Mutating a nanobody against a Lysobacter cyclase

The target was a cyclase from Lysobacter sp., or possibly one domain of it, with this sequence: MHNEYIQVRYRVRDYARWRAVFDDDTVHQRKADVFVRHVLHDEKDPNQITLIAQIKNRAGPVSLSRRKNLDELIEKAGVLRDTVRYRWLGER

The site lay where a helical stretch met neighboring strands. The binder was a nanobody of 118 residues, which started as: QVQLQESGGGLVQAGGSLRLSCAASGSISNVDGMGWYRQAPGKEREFVAAILIDGSAYYADSVKGRFTISRDNAKNTVYLQMNSLKPEDTAVYYCAVERLWKTRPDYWGQGTQVTVSS

Predicted complex (target, then binder):
């Protein structure tokens, strides 16, 4: 089990639409050594998403962000780009 | 504000090697690493390599096994060692800061020309 994590937060237009796209992308996440452990939403706003993923290193999430079809995936999932926030988390 | 200074470009025969340098100065907070991009004549600028703050590196498929990115933390300098150069590597090489969701960096260095002759 790896001791490094990334927290990613963003808003989506529609949770169900986003979830279908997210679930379909699981194989690519695993190939990048990104293992989503929690899929959370705000209690009062189900379209405000928080993900906590275990990572091997920072190159994993970076490789996912450099995919050719990233813009298409973001639009398909309905992610509001200007709301995306992230933090690198680790255990010491 | 980050300032980036590329150097090390030049003319080399196919199969040869070059080492590019990028010295960064100024405020570099809130970045995930540094990277190299290149632009060949008549083509769009493309990603080449990045080195992240944790020391991990990511390469474009076209340069894997031939190029190595490294960092000198004391000098805030990133290097791109380019081996087994091919004519298709001919391009202006640009240094940029890396941020996860900023896949198209807002700021670049002036670039350094690499020309690989057959």
């Amino acid at each position: 089990m790896h001791n490094e994590y990334i927290q990613v937060r963003y808003r989506v237009r529609d949770y169900a639409r986003w979830r279908a796209v997210f679930d379909d992308d699981t194989v690519h996440q695993r190939k990048a050594d990104v293992f989503v452990r929690h899929v959370l939403h705000d209690e009062k706003d189900p379209n405000q998403i928080t993900l906590i993923a275990q990572i091997k290193n920072r190159a994993g999430p970076v490789s996912l962000s450099r995919r050719k079809n990233l813009d298409e995936l973001i639009e398909k999932a309905g992610v509001l780009r200007d709301t995306v926030r992230y933090r690198w988390l680790g255990e010491r | 504000q980050v300032q980036l200074q590329e150097s090390g470009g030049g003319l080399v025969q196919a199969g040869g090697s070059l080492r590019l340098s990028c010295a960064a100065s100024g405020s570099i907070s809130n970045v995930d690493g540094m990277g190299w991009y290149r632009q060949a004549p008549g083509k769009e600028r493309e990603f080449v390599a990045a080195i992240l703050i944790d020391g991990s590196a990511y390469y474009a498929d076209s340069v894997k096994g031939r190029f190595t990115i490294s960092r000198d933390n004391a000098k805030n300098t990133v290097y791109l060692q380019m081996n087994s150069l091919k004519p298709e590597d001919t391009a202006v090489y640009y240094c940029a800061v890396e941020r996860l969701w900023k896949t198209r960096p807002d700021y670049w260095g002036q670039g350094t020309q690499v020309t690989v002759s057959s």

Residues were numbered sequentially along each chain, not by an antibody scheme. All the structures and outcomes here were computed, and none was measured at the bench.

In the starting model, Asp32 of the binder's CDR1 hydrogen-bonded to the target's Tyr86 and Trp88. From CDR2, Leu52, Asp54, Ser56 and Tyr58 lined the stretch from target Asn57 to Arg66. From CDR3, Glu98 formed a salt bridge with target Arg66, while Leu100 and Trp101 leaned on a hydrophobic patch around target Tyr86. Each variant added one mutation to the best design so far and was compared with that design.

1. With asparagine in place of the binder's Asp54, the variant was a far poorer predicted binder and was set aside. This CDR2 aspartate had rested against target Arg58 and hydrogen-bonded to its backbone, although it also sat near the like charge of target Glu4. Asparagine offered a similar shape without that repulsion, yet no reliable complex emerged. The carboxylate may have contributed more near Arg58 than it cost near Glu4.

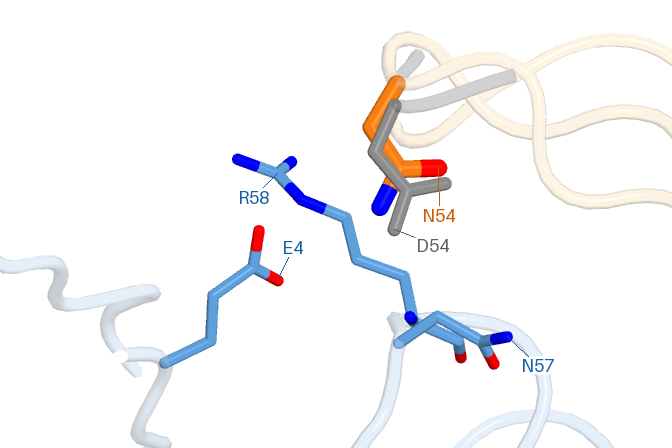
Asparagine in place of Asp54, laid onto the earlier pose near target Glu4, Asn57 and Arg58, with the old side chain gray, the new one orange and the target's residues blue. Each close-up shows one of several predicted models, with close polar atoms joined by dashes; some don't hold up in repeat predictions, and the text doesn't count them.

2. Asparagine in place of Leu100, in the binder's CDR3, brought a large predicted loss. Leucine had nestled among target Pro61, Val62, Tyr86 and Trp88, with its backbone hydrogen-bonded to Ser65, Arg66 and Tyr86. The variant could not be placed with confidence, probably because a polar amide was a poor filling for so greasy a pocket. Leucine stayed.

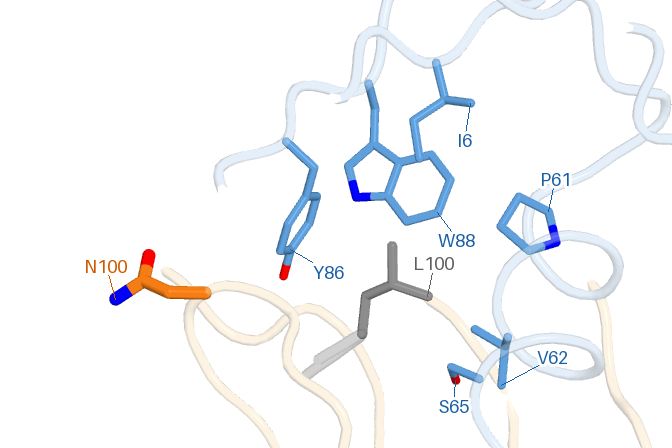
Asparagine in place of Leu100, overlaid on the earlier pose among target Ile6, Pro61, Val62, Ser65, Tyr86 and Trp88.

3. Threonine in place of the binder's Ile53 was computed to be favorable, and this became the best design so far. The CDR2 isoleucine had only grazed target Arg58, whereas threonine, similarly branched but carrying a hydroxyl, hydrogen-bonded to it. That bond plausibly outweighed a loss elsewhere, where the binder's Trp101 stopped leaning on target Tyr86.

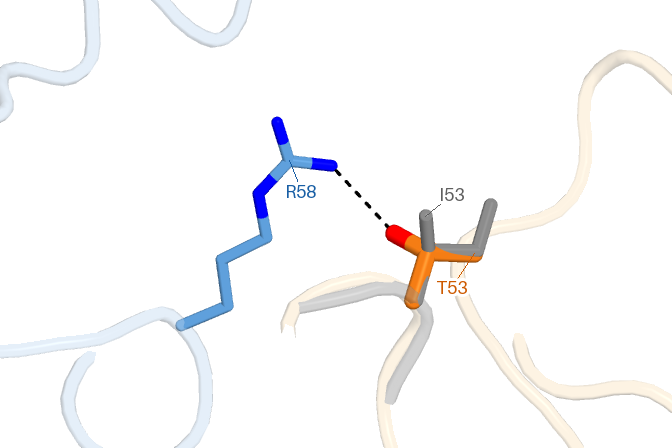
Threonine in place of Ile53, beside target Arg58.

4. Asparagine in place of the binder's Asp54, now alongside Thr53, again underperformed badly in silico and was dropped. The aspartate had still held the backbone of target Arg58, and without it there was no dependable pose. The new hydrogen bond next door evidently could not compensate.

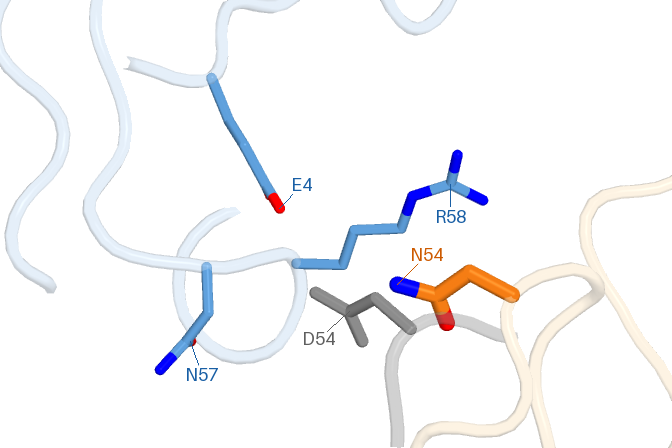
Asparagine in place of Asp54, with target Glu4, Asn57 and Arg58.

5. Valine in place of Ala57, in the binder's CDR2, gave a predicted gain and was carried forward with Thr53. Both alanine and valine merely brushed target Ala59, so the contacts did not explain the result. Valine favors an extended backbone and might have steadied the end of the loop, but that was conjecture.

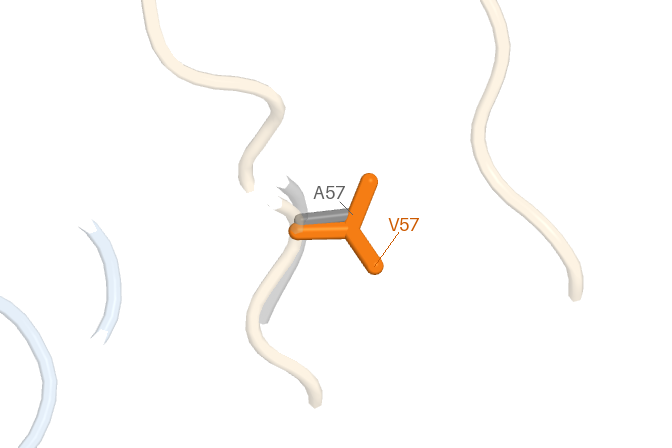
Valine in place of Ala57, with no target residue near enough to be drawn.

6. Tyrosine in place of the binder's Leu52 was expected to reduce affinity sharply, and it was not kept. Leucine had fitted against target Arg58, Ala59 and Val62, while the larger ring met Val62 and Arg66. Its CDR2 neighbors changed partners too: Thr53 lost its bond to target Arg58, Asp54 left Glu4 and traded the backbone of Arg58 for that of Ala59, and Tyr58 picked up Val62. The extra bulk seemed to have pushed the loop out of register with the helix.

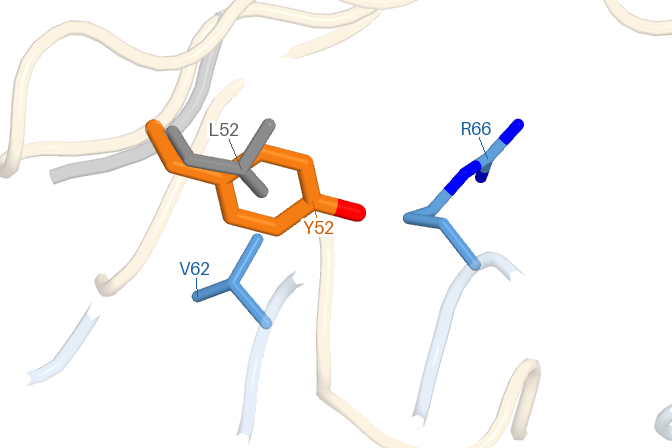
Tyrosine in place of Leu52, with the old binder laid onto the new pose beside target Val62 and Arg66.

7. Glutamine in place of the binder's Arg99 left predicted binding about the same, so arginine remained. This CDR3 position hydrogen-bonded to target Arg66 through its backbone both before and after. A main-chain contact can survive a change of side chain, which probably explained why the positive charge was dispensable.

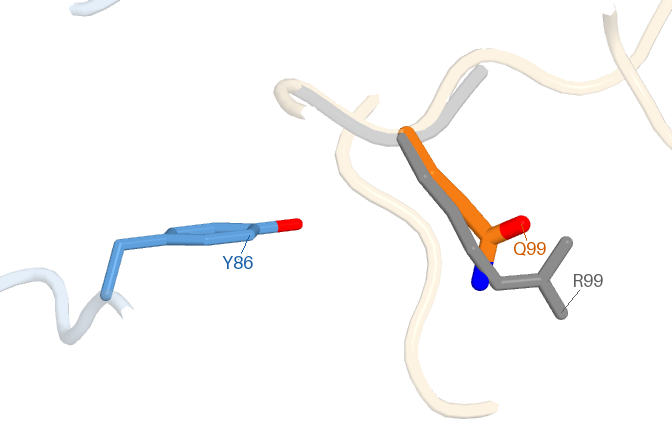
Glutamine in place of Arg99, shown with target Tyr86.

8. Isoleucine in place of the binder's Thr53, restoring the original residue, was computed to be strongly unfavorable. The hydroxyl that had bonded to target Arg58 was gone, and no trustworthy pose was found. The direction agreed with the earlier gain from threonine, but the contacts did not explain the size, since the starting design had docked with isoleucine here, albeit without Val57. Threonine was retained.

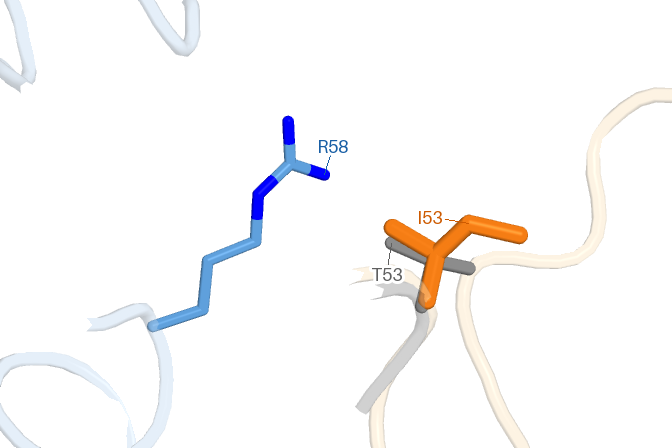
Isoleucine in place of Thr53, superposed on the earlier pose next to target Arg58.

9. Tryptophan in place of the binder's Thr53 made a much poorer predicted binder and was discarded. An indole can stack against arginine, but here the hydrogen bond to target Arg58 gave way to an uncertain placement of the whole nanobody. Taken with isoleucine, this suggested that the position suited a small polar group better than a hydrophobic one.

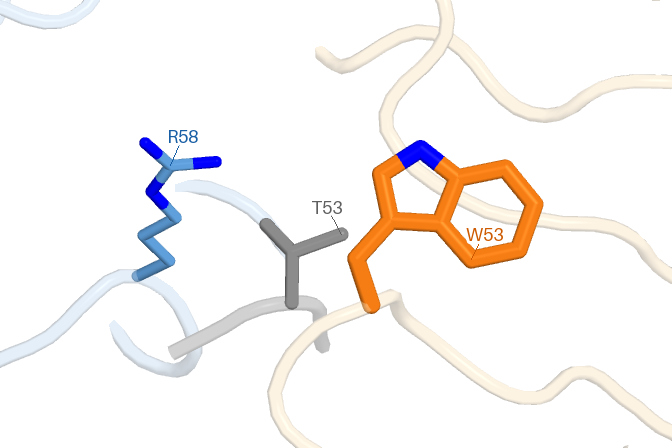
Tryptophan in place of Thr53, near target Arg58.

10. With arginine in place of the binder's Tyr58, the variant underperformed in silico and went no further. The CDR2 tyrosine had lain against target Ser63 and Arg66. The new side chain reached target Ala59, Val62 and Arg66, but brought its positive charge close to that of Arg66. Repulsion was the likely cost.

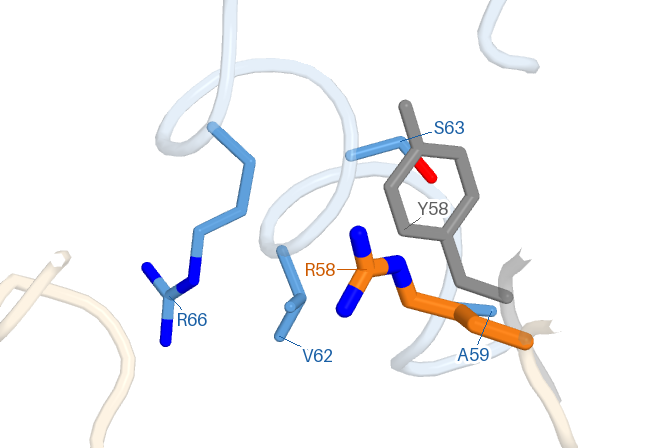
Arginine in place of Tyr58, facing target Ala59, Val62, Ser63 and Arg66.

11. Isoleucine in place of Thr103, in the binder's CDR3, was essentially neutral for predicted binding and was not adopted. Threonine had skimmed target Ser65, Arg66 and Leu70, and isoleucine sat more firmly against Ser65 and Arg66. Hydrophobic surface set against these polar residues apparently earned little.

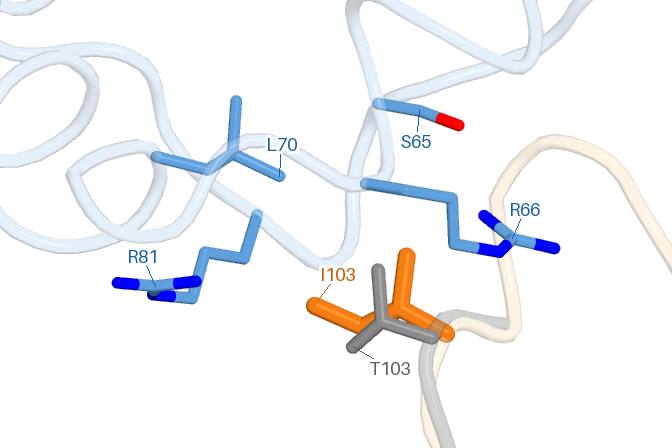
Isoleucine in place of Thr103, with target Ser65, Arg66, Leu70 and Arg81.

12. Tyrosine in place of the binder's Trp101 performed about equally in silico, and tryptophan stayed. In the best design so far, this CDR3 indole was back against target Tyr86, also touching Ile74, Arg81 and Val84 and hydrogen-bonding to the backbone of Arg81. Tyrosine kept Val84 and Tyr86 and exchanged the rest for Val8 and Ser65. Either aromatic ring seemed able to cover this patch.

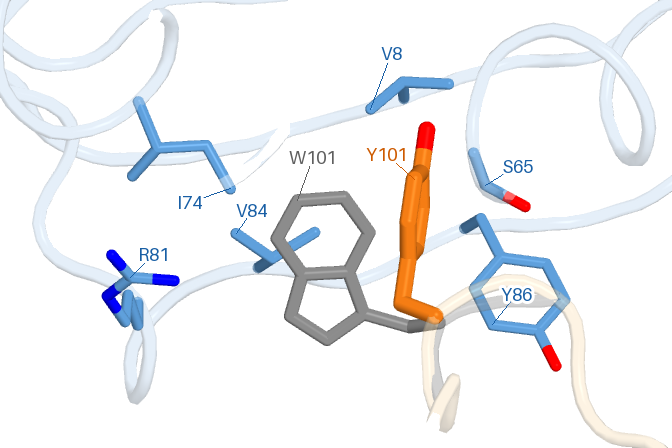
Tyrosine in place of Trp101, among target Val8, Ser65, Ile74, Arg81, Val84 and Tyr86.

13. Leucine in place of the binder's Asp32 led to a steep predicted loss and was rejected. The CDR1 aspartate had both touched and hydrogen-bonded to target Tyr86 and Trp88, whose hydroxyl and ring NH are natural donors for a carboxylate. Leucine, though similar in size, could accept no such bonds, which may be why the complex had no convincing pose.

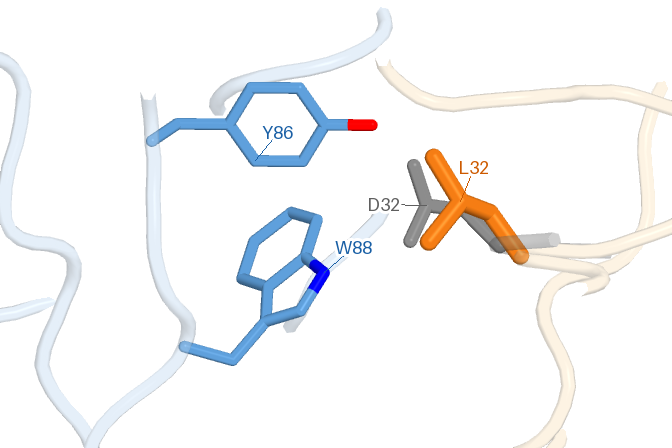
Leucine in place of Asp32, set onto the earlier pose by target Tyr86 and Trp88.

14. Tryptophan in place of the binder's Asp32 was likewise expected to reduce affinity greatly, so aspartate remained. The hydrogen bonds to target Tyr86 and Trp88 were again replaced by no credible arrangement. Since aliphatic and aromatic substitutes both fared poorly, these target rings appeared to need an acceptor here more than added hydrophobic contact.

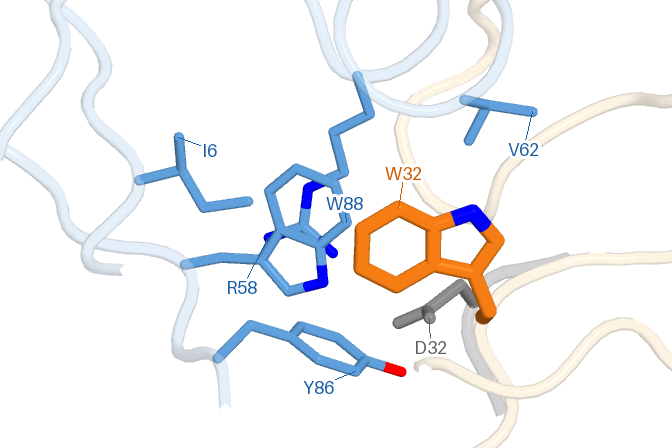
Tryptophan in place of Asp32, with target Ile6, Arg58, Val62, Tyr86 and Trp88.

15. Tyrosine in place of the binder's Asp54 was computed to be highly unfavorable and was left behind. Aspartate's hold on target Arg58 was lost, and the nanobody found no well-defined position. Bulk may have contributed, but the compact asparagine had fared badly too, making the missing carboxylate the simpler shared explanation.

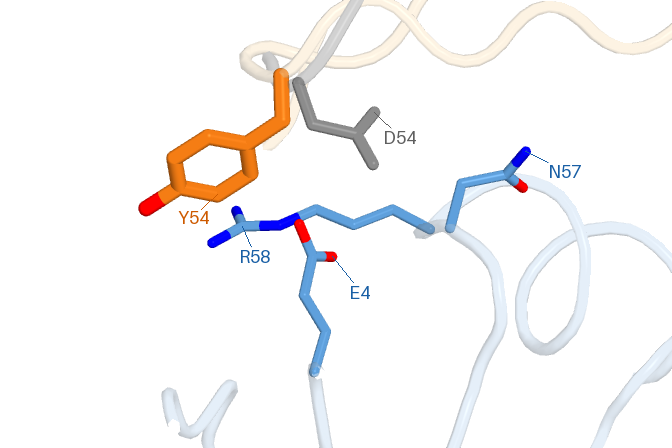
Tyrosine in place of Asp54, laid onto the earlier pose near target Glu4, Asn57 and Arg58.

16. Isoleucine in place of the binder's Leu52 yielded a poorer predicted binder, and leucine was kept. Both isomers touched target Arg58, Ala59 and Val62, and the differences appeared in CDR3. There Trp101 gained target Tyr10 and Thr103 gained Leu70, but the backbone of Leu100 lost its hydrogen bonds to target Ser65 and Arg66. As with tyrosine, a different shape here seemed to alter how the binder sat.

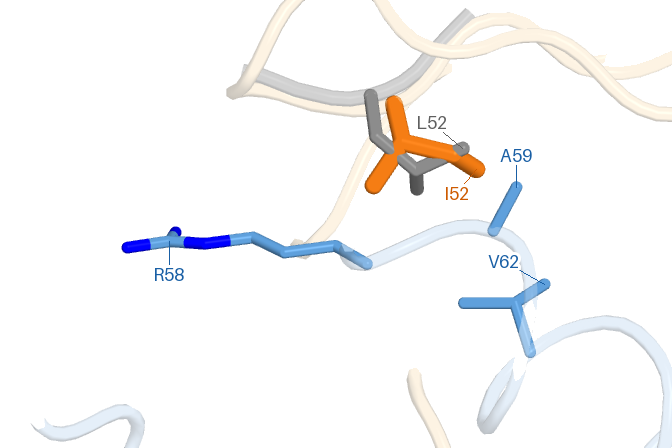
Isoleucine in place of Leu52, against target Arg58, Ala59 and Val62.

17. With tyrosine in place of the binder's Ser56, the predicted loss was large, and the mutation was dropped. This CDR2 serine had tucked against target Asn57 and hydrogen-bonded to the backbone of Ala59. The variant's placement was unreliable. Tyrosine also has a hydroxyl, but at the end of a long ring that probably could not fit so near the target's main chain.

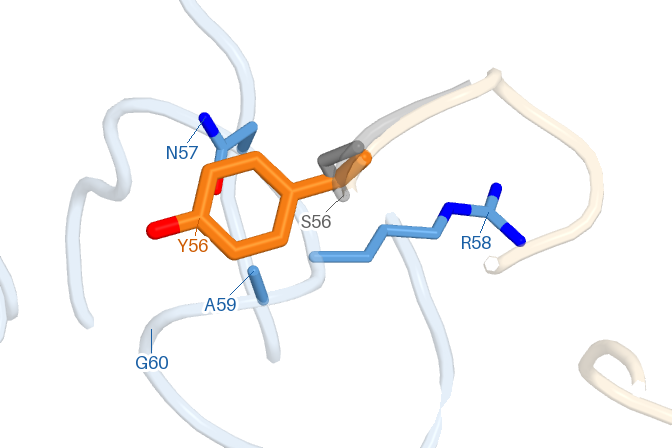
Tyrosine in place of Ser56, overlaid on the earlier pose by target Asn57, Arg58, Ala59 and Gly60.

18. Aspartate in place of the binder's Tyr58 was expected to enhance affinity greatly, and it became the best design so far. Where tyrosine had rested on target Ser63 and Arg66, aspartate formed a salt bridge with Arg66. Elsewhere, the binder's framework Glu44 paired with target Lys68 and Leu100 reached target Ile6. Backbone hydrogen bonds were lost from binder Arg99 to target Arg66, and from Leu100 to Arg66 and Tyr86. Given the loss with arginine here, complementary charge was the likeliest reason, though the wider rearrangement may have helped.

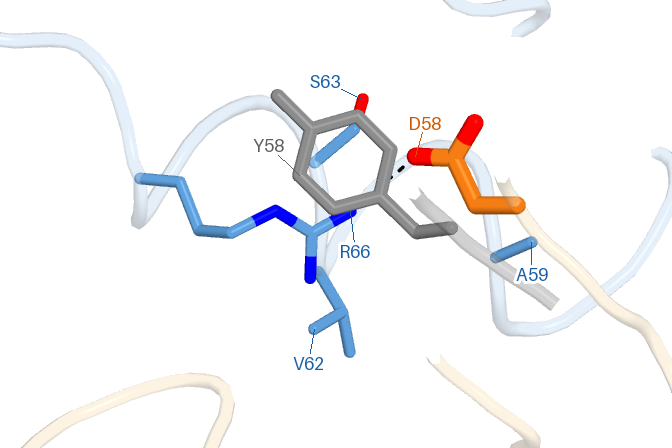
Aspartate in place of Tyr58, facing target Ala59, Val62, Ser63 and Arg66.

The best design overall carried Thr53, Val57 and Asp58. It was a far better predicted binder than the start, with a confidently modelled interface, and its sequence was: QVQLQESGGGLVQAGGSLRLSCAASGSISNVDGMGWYRQAPGKEREFVAAILTDGSVDYADSVKGRFTISRDNAKNTVYLQMNSLKPEDTAVYYCAVERLWKTRPDYWGQGTQVTVSS

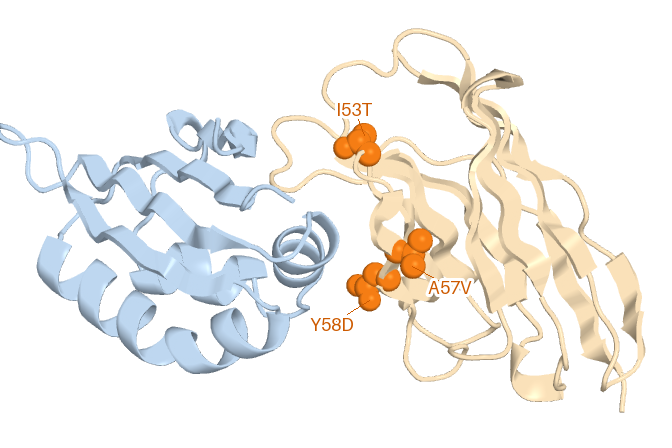
The whole final complex, with the target pale blue, the binder pale orange and the side chains that differ from the start as orange spheres.

So what did this target want from a binder? The predictions favored negative charge around target Arg66, supplied by binder Asp58 and Glu98, with framework Tyr37 and Phe47 lying against that arginine and Glu44 pairing with target Lys68. Around target Asn57 to Ala59, they favored small polar side chains from the binder's Thr53, Asp54 and Ser56, beside a closely fitted Leu52. Target Tyr86 and Trp88 were best served by an acceptor at binder position 32, leucine at 100 and an aromatic ring at 101, either tryptophan or tyrosine. Valine was preferred to alanine at binder position 57 for no evident reason, while 99 and 103 tolerated the mutations tried.

On the binder's side, the predictions argued against positive charge at 58, a polar residue at 100, large rings at 52, 53, 54 or 56, and removing the carboxylate at 32 or 54. They disfavored even isoleucine for Leu52 and asparagine for Asp54, so a conservative-looking mutation was no safe choice in this part of CDR2.